The target is a DUF1508 domain-containing protein from Pandoraea: MSGTFELRRAANGDFTFRLVSSQGQIIVSSANYKARASARNGIASVRKNALESGRYERRISTAGRHYFILKARNGEPIAQSPMLASDQDVQAAIDLLKQTVTEADVADVSL

The starting binder is a nanobody: EVQLVESGGGLVRAGGSLRLSCAASLRTSGIFINTMGWFRQDPGKEREFVAAIEWISGSTSYPDSVKGRFTISKDNARNAVYLQMNNLKPEDTAVYYCAVTAVTARTLSESDYWGQGTQVTVSS

Computed backbone of the complex, before any changes:
């Protein structure tokens, strides 16, 4: 059983994607894109960059919540984790992303 | 760059219900929504937190003053949140503001965006 990249279209026409585990946990979510092809390129970028330890930026929100940003090689942010309670939870989320990304299918529910 | 449009305010008698709506318009690409929620303010007082929802997880939070009476929910497809307010009391009278915390991909800066506010008046 593997996770799924879900590519979605909002009512305003914007596209987003998220990676959902086989158990329904949202692992990462994208920013908004104005074109479907851009969102698909973002999915490919997550697959490529998630396996590289140097592509993760750990952050703390102003509300004190912990999360990470996955970046491309050039530093461009690709996807964001949910808000989490601790650095330990961030590490677990990174590990889950790495375990899930390789075999995850793409479900384009924007059609 | 996020624009917020609120609706649903009005006049209601104590014990009544109202449902507020707020839709976020994302004017550019590369915006990560972190949290959406509601604050309220009486004239001359500080703005009070009312409800929030973490965008990705769906986790909600409320202060004790509204817990059990107010419910926040979201609609991912519309980038919208709703506040169902039940068993309203005169002390719930205030201007209610929608708020979004977002991070832009270009700068990775966290910014807050605010709506114009909608009046809720609860009469005795």
């Amino acid at each position: 059983m593997s996770g799924t990249f879900e590519l979605r279209r909002a009512a305003n026409g914007d596209f987003t994607f998220r990676l959902v585990s086989s158990q329904g946990q949202i692992i990462v979510s994208s920013a908004n894109y104005k074109a479907r092809a851009s969102a698909r390129n973002g999915i490919a970028s997550v697959r490529k960059n998630a396996l590289e330890s140097g592509r993760y930026e750990r952050r703390i929100s102003t509300a004190g919540r912990h999360y990470f940003i996955l970046k491309a090689r050039n530093g461009e942010p690709i996807a964001q984790s949910p808000m989490l309670a601790s650095d330990q939870d961030v590490q677990a989320a990174i590990d889950l992303l790495k375990q899930t990304v390789t075999e995850a299918d793409v479900a384009d529910v924007s059609l | 760059e996020v624009q917020l449009v609120e609706s649903g305010g009005g006049l209601v008698r104590a014990g009544g219900s109202l449902r507020l709506s707020c839709a976020a318009s994302l004017r550019t690409s590369g915006i990560f929504i972190n949290t959406m929620g509601w604050f309220r303010q009486d004239p001359g007082k500080e703005r009070e937190f009312v409800a929030a929802i973490e965008w990705i997880s769906g986790s909600t939070s409320y202060p004790d003053s509204v817990k059990g009476r107010f419910t926040i929910s979201k609609d991912n497809a519309r980038n919208a949140v709703y506040l169902q307010m039940n068993n309203l009391k005169p002390e719930d009278t205030a201007v209610y503001y929608c708020a979004v915390t977002a991070v832009t991909a270009r700068t990775l800066s966290e910014s807050d965006y605010w709506g114009q506010g909608t009046q809720v008046t609860v009469s005795s």

Residues are numbered sequentially along each chain, not by an antibody scheme. The nanobody's CDR1 runs along the target's loop at Ser30 to Lys34 and reaches the strand carrying Ala79 and Gln80. CDR2 meets target Ile26, Ser29, Arg65, Pro82 and Met83, while CDR3 lies against Arg59, Ser61, Thr62, Ile69 and Pro77. Every structure and every effect on binding described here comes from computation, not experiment.

Trial 1 makes the replacement S111F in CDR3, where Ser111 has no steady contact with the target. Toward the target, the variant is predicted to be a much weaker binder than the starting design, which remains the incumbent. It cannot be placed on the target with confidence. Lost contacts do not explain this, though a bulky ring might disturb the loop carrying neighboring Glu110.

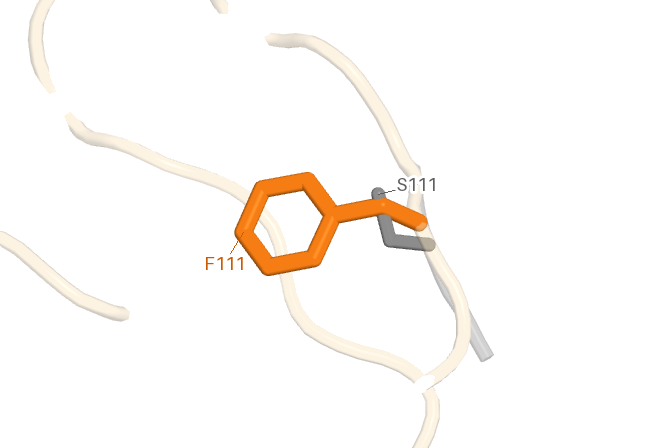
S111F, with no target residue near enough to draw; close-ups show the old side chain in gray, the new one in orange and target residues in blue. Here and below, any dashes link polar atoms that lie close in one sampled model; only those that persist from model to model count as bonds in the text.

Trial 2 tests E110T. The binder's Glu110 rests against target Ser61 and Thr62, hydrogen bonding to both the backbone and side chain of Thr62. This variant is predicted to bind far more weakly than the incumbent. Thr110 only grazes target Arg59 and Tyr67, and a new contact between binder Ile56 and target Gln80 does not compensate. Threonine can form hydrogen bonds, but it probably lacks the reach to make these ones.

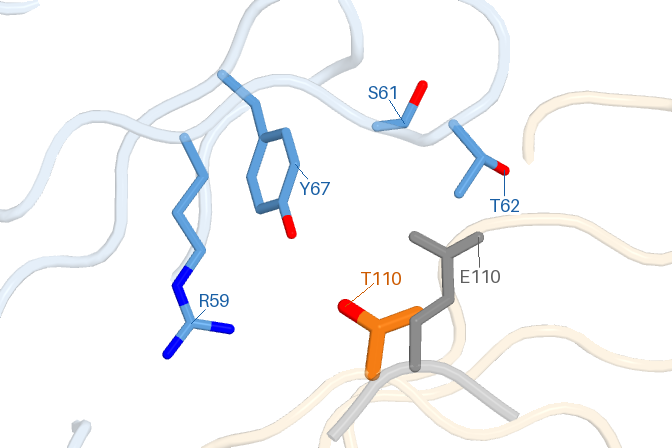
E110T beside target Arg59, Ser61, Thr62 and Tyr67.

Trial 3 combines S59D in CDR2 with V103W in CDR3. The binder's Ser59 has no lasting contact, and Val103 just brushes target Tyr67 and Gln80. The pair is predicted to be favorable for binding, and both replacements enter the incumbent. Trp103 lies against target Arg59, Ile69, Pro77 and Gln80 and hydrogen bonds to Gln80, while Asp59 only skims target Arg65. Binder Ile33 gains a backbone hydrogen bond to Gln80, and Ile56 also settles against that residue. Tryptophan's broad ring and NH group seem suited to this partly nonpolar, partly polar patch, although this trial cannot divide the credit.

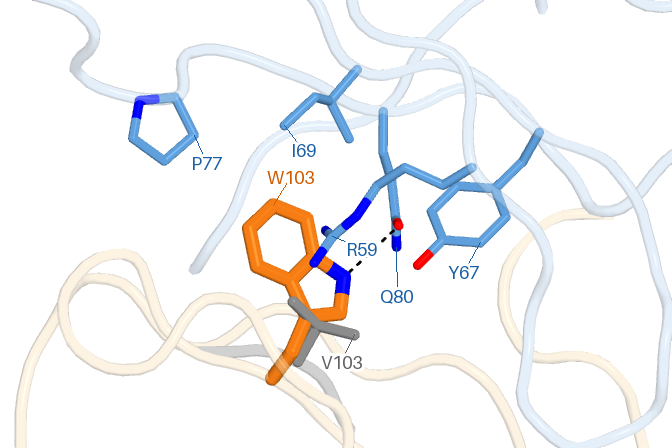
V103W among target Arg59, Tyr67, Ile69, Pro77 and Gln80.

Trial 4 pairs F32G with E54L. In CDR1, Phe32 covers target Ser30, Ala31 and the stretch from Pro77 to Gln80. In CDR2, Glu54 touches target Met83, its starting salt bridge to Arg65 now absent. In silico, the pair should sharply lower affinity, and no reliable binding arrangement emerges. Glycine removes a ring that bridges separate target segments and may also loosen CDR1, but the leucine could share the blame.

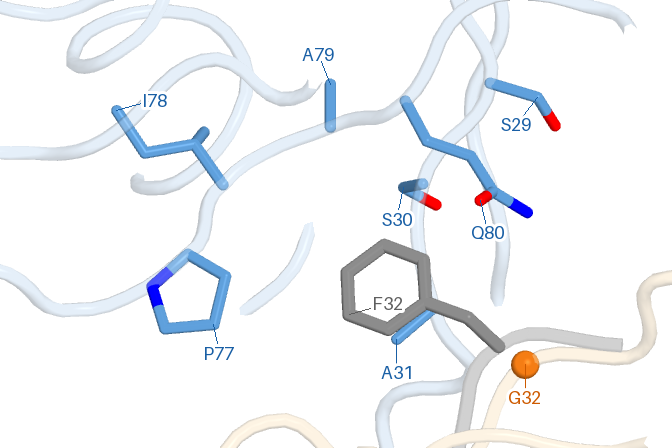
F32G, laid onto the incumbent's pose, near target Ser30, Ala31 and Pro77 to Gln80.

Trial 5 makes L26Q and R27Y in CDR1. Leu26 leans on target Asn32 and forms a backbone hydrogen bond to Lys34, which the binder's Arg27 touches only lightly. Placed in the incumbent, these replacements shift predicted binding very unfavorably, leaving the variant's position on the target uncertain. A nonpolar side chain at 26 may help seat the loop, though the effects of the two changes cannot be separated.

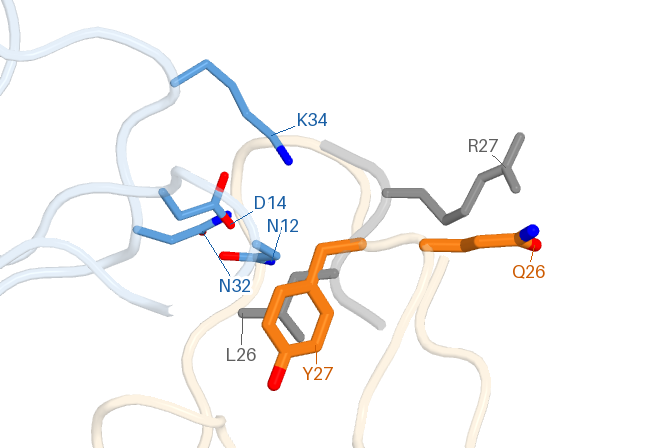
L26Q and R27Y, laid onto the incumbent's pose, near target Asn12, Asp14, Asn32 and Lys34.

Trial 6 builds I56V and E110S into the incumbent. The binder's Ile56 nestles among target Ile26, Ser29, Gln80 and Pro82, and Glu110 holds its hydrogen bonds to Thr62. The variant is expected to be much the weaker binder, and the model finds no dependable fit. Both side chains get shorter. Since shortening Glu110 was already costly alone, this says little about valine at 56.

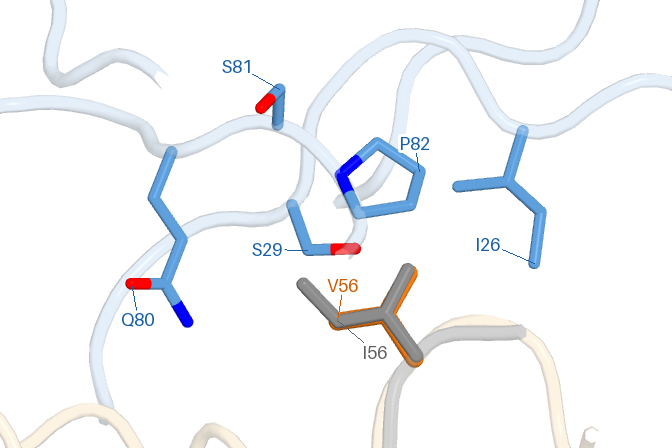
I56V beside target Ile26, Ser29, Gln80, Ser81 and Pro82.

Trial 7 evaluates R27L with E110R, changing the binder's light touch on target Lys34 and its contact with Ser61 and Thr62. This binder is computed to bind far more weakly than the incumbent and has no trustworthy placement. Arginine is long, but its side chain donates hydrogen bonds where glutamate accepts them, so length alone may be insufficient at 110. The contribution of Leu27 is unknown.

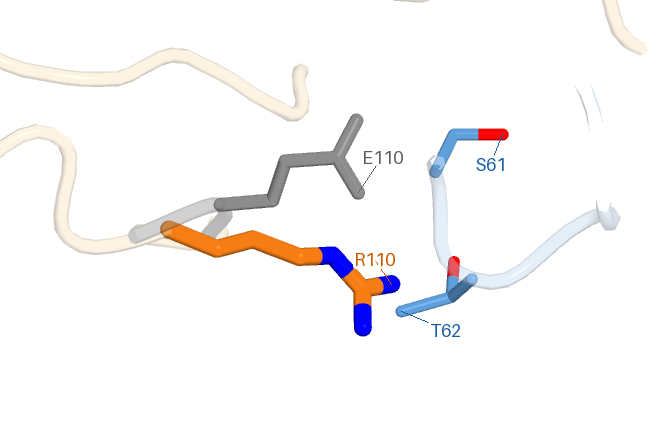
E110R beside target Ser61 and Thr62.

Trial 8 tests T101L in CDR3, where Thr101 makes no consistent contact. The replacement is predicted to be about neutral for binding and is not kept. Leu101 just reaches target Thr62, probably burying too little surface to matter.

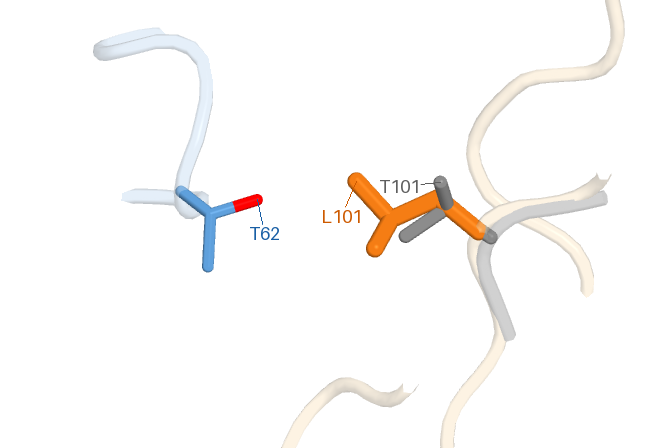
T101L near target Thr62.

Trial 9 makes S29N in CDR1. The binder's Ser29 sits in glancing contact with target Asn32, Tyr33 and Lys34. In the model, S29N should greatly lower affinity, and the complex can no longer be confidently predicted. Such faint contacts hardly explain the loss. Perhaps the larger amide crowds a loop whose neighboring backbone groups must line up with Asn32.

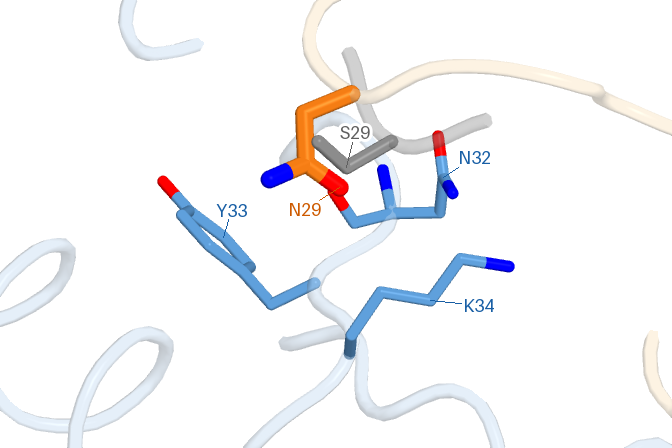
S29N beside target Asn32, Tyr33 and Lys34.

Trial 10 combines W103T and A105P in CDR3. Trp103 spans target Arg59, Ile69, Pro77 and Gln80, and Ala105 rests on Pro77. Together the replacements move predicted binding strongly in the unfavorable direction. Thr103 merely grazes target Arg59, Tyr67 and Gln80, and Pro105 holds no steady contact. Binder Ile33 and Ile56 lose their contacts with Gln80, while Glu110 trades its bond to the Thr62 side chain for one to Tyr67. Losing the ring is a plausible cause, but proline may also reshape the loop.

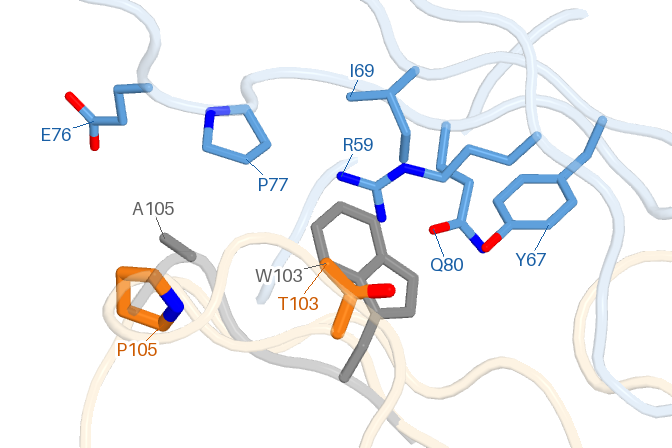
W103T and A105P near target Arg59, Tyr67, Ile69, Glu76, Pro77 and Gln80.

Trial 11 makes L108E in CDR3. Leu108 touched target Ile69 and Pro77 in the starting design, but in the incumbent it keeps only a backbone hydrogen bond to Arg59. The variant is predicted to be the stronger binder and becomes the incumbent. Glu108 preserves that bond, while binder Ile33 loses its bond to Gln80, so the contacts do not account for the gain. A negative charge near target Arg59 may suit better than an underused nonpolar side chain, although no salt bridge appears.

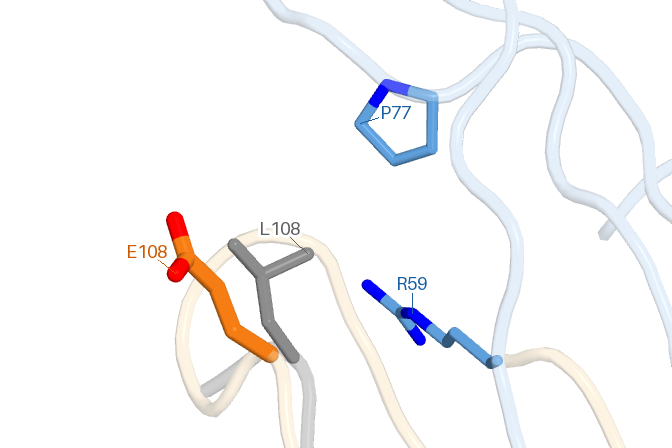
L108E beside target Arg59 and Pro77.

Trial 12 evaluates S57I in CDR2, where Ser57 lightly touches target Pro82. This binder is expected to bind about as strongly as the incumbent, which stays. Ile57 sits more fully on Pro82, binder Ile33 regains its bond to Gln80, and Glu54 hydrogen bonds to the backbone of target Met83. Added contacts evidently need not improve a prediction.

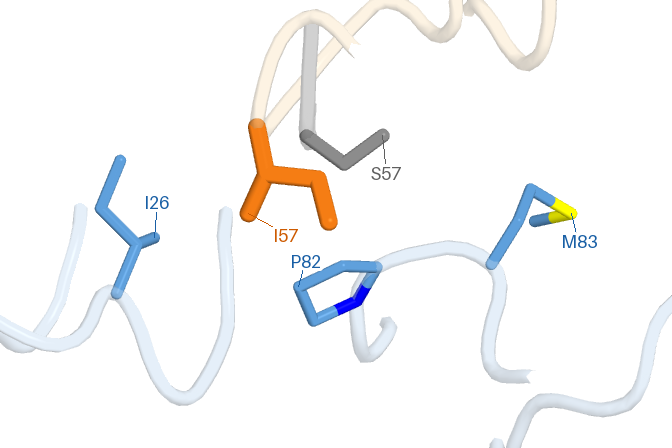
S57I near target Ile26, Pro82 and Met83.

Trial 13 pairs A105R with E110A. The binder's Ala105 touches target Pro77, and Glu110 engages Ser61 and Thr62. The combination is predicted to be highly unfavorable for binding. Arg105 lies along target Glu76 and Pro77 and forms a salt bridge with Glu76, and binder Ile33 again bonds to Gln80, but Ala110 has no stable contact. Losing the glutamate probably outweighs anything the salt bridge offers, in line with the other replacements at 110.

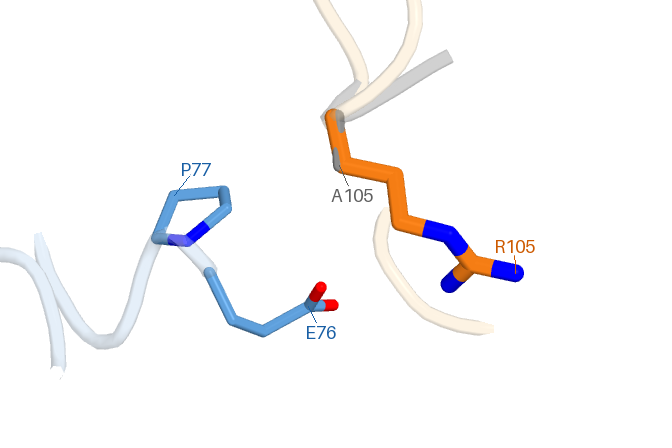
A105R beside target Glu76 and Pro77.

Trial 14 tests W103T alone, replacing the ring that covers target Arg59, Ile69 and Pro77 and bonds to Gln80. By computation, this should lower affinity substantially, and the variant has no convincing docked position. The loss therefore does not require proline at 105. Threonine is probably too small to span this patch.

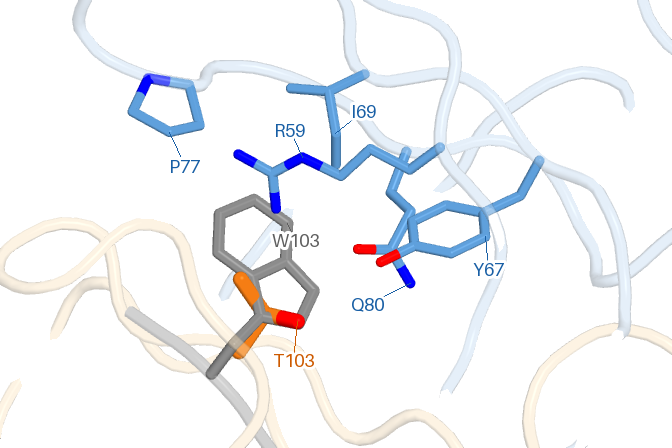
W103T among target Arg59, Tyr67, Ile69, Pro77 and Gln80.

Trial 15 combines G30P and A105D. The binder's Gly30 hydrogen bonds through its backbone to target Asn32, and Ala105 lies on Pro77. Placed in the incumbent, the pair shifts modelled binding very unfavorably, with no well-defined complex. Proline lacks a backbone NH and restricts the loop's shape, while aspartate brings negative charge near target Glu76. Either could be responsible.

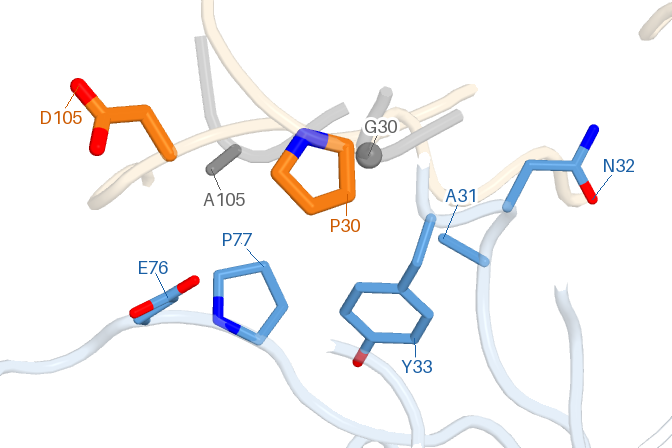
G30P and A105D near target Ala31, Asn32, Tyr33, Glu76 and Pro77.

Trial 16 builds I31H into CDR1, where Ile31 bonds through its backbone to both the backbone and side chain of target Asn32. The variant is predicted to be by far the weaker binder. His31 retains those bonds, so the contacts leave the drop unexplained. Isoleucine's nonpolar side chain may support the loop in a way histidine cannot.

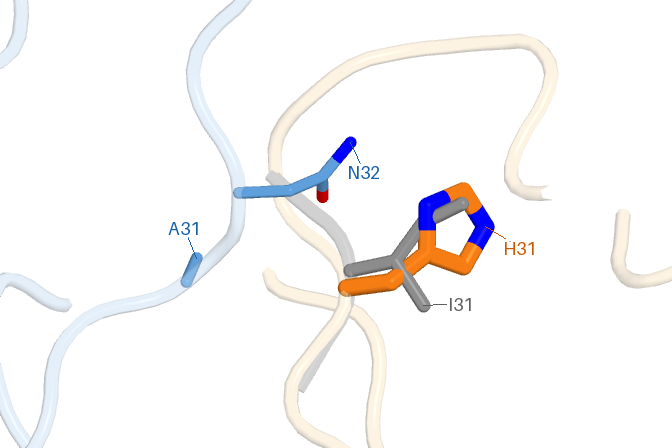
I31H beside target Ala31 and Asn32.

Trial 17 evaluates W103V, exchanging the ring on target Arg59, Ile69, Pro77 and Gln80 for the starting residue. This binder is predicted to bind much more weakly than the incumbent. Val103 makes only faint contact with target Arg59, Tyr67, Ile69 and Gln80, and binder Ala105 loses its hold on Pro77. With Asp59 and Glu108 still present, this isolates the value of tryptophan. Polar threonine and nonpolar valine both fall short, suggesting that size matters here.

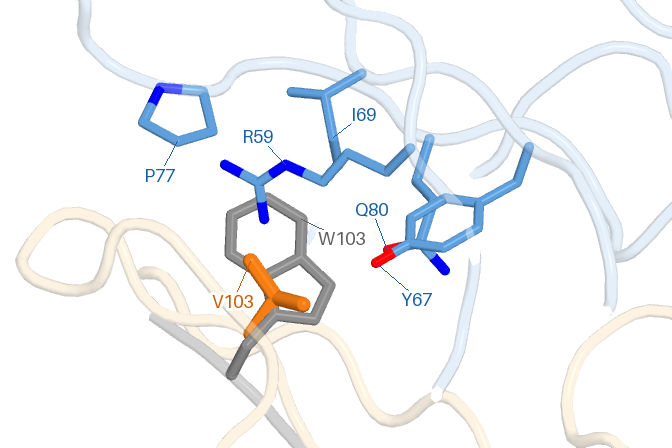
W103V among target Arg59, Tyr67, Ile69, Pro77 and Gln80.

The best design overall comes from trial 11 and carries S59D, V103W and L108E: EVQLVESGGGLVRAGGSLRLSCAASLRTSGIFINTMGWFRQDPGKEREFVAAIEWISGDTSYPDSVKGRFTISKDNARNAVYLQMNNLKPEDTAVYYCAVTAWTARTESESDYWGQGTQVTVSS

It is predicted to bind far more strongly than the starting design, with a confidently modelled interface. Its Asp59 forms a salt bridge with target Arg65, the partner that Glu54 had at the start.

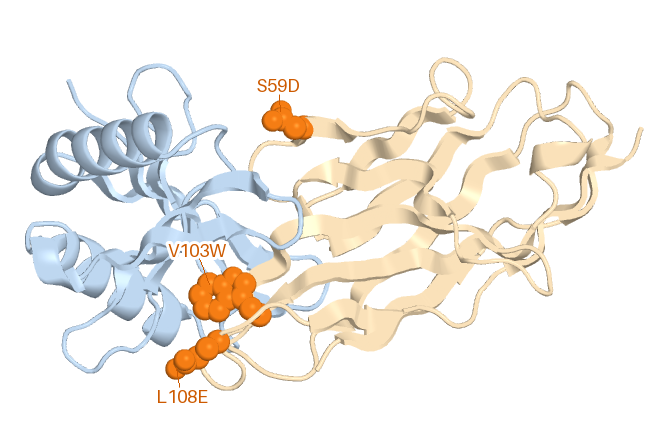
The final complex, with the target in pale blue, the binder in pale orange and side chains that differ from the start as orange spheres.

For this target, the predictions favor a large aromatic side chain at binder position 103, where tryptophan covers target Arg59, Ile69 and Pro77 and bonds to Gln80. They favor glutamate at 110, reaching target Thr62, and glutamate over leucine at 108, near target Arg59. Aspartate at 59 complements target Arg65, though it is never tested alone.

They also favor leaving CDR1 intact, with Ser29 small, Ile31 nonpolar and the backbone aligned with target Asn32. The binder's Leu26, Gly30, Phe32 and Ile56 are well placed and worth keeping, although the evidence for each comes from paired replacements. Added nonpolar bulk at 57 or 101 is tolerated without predicted benefit. The changes to avoid are a small residue at 103, loss of the glutamate at 110, asparagine at 29, histidine at 31 and phenylalanine at 111.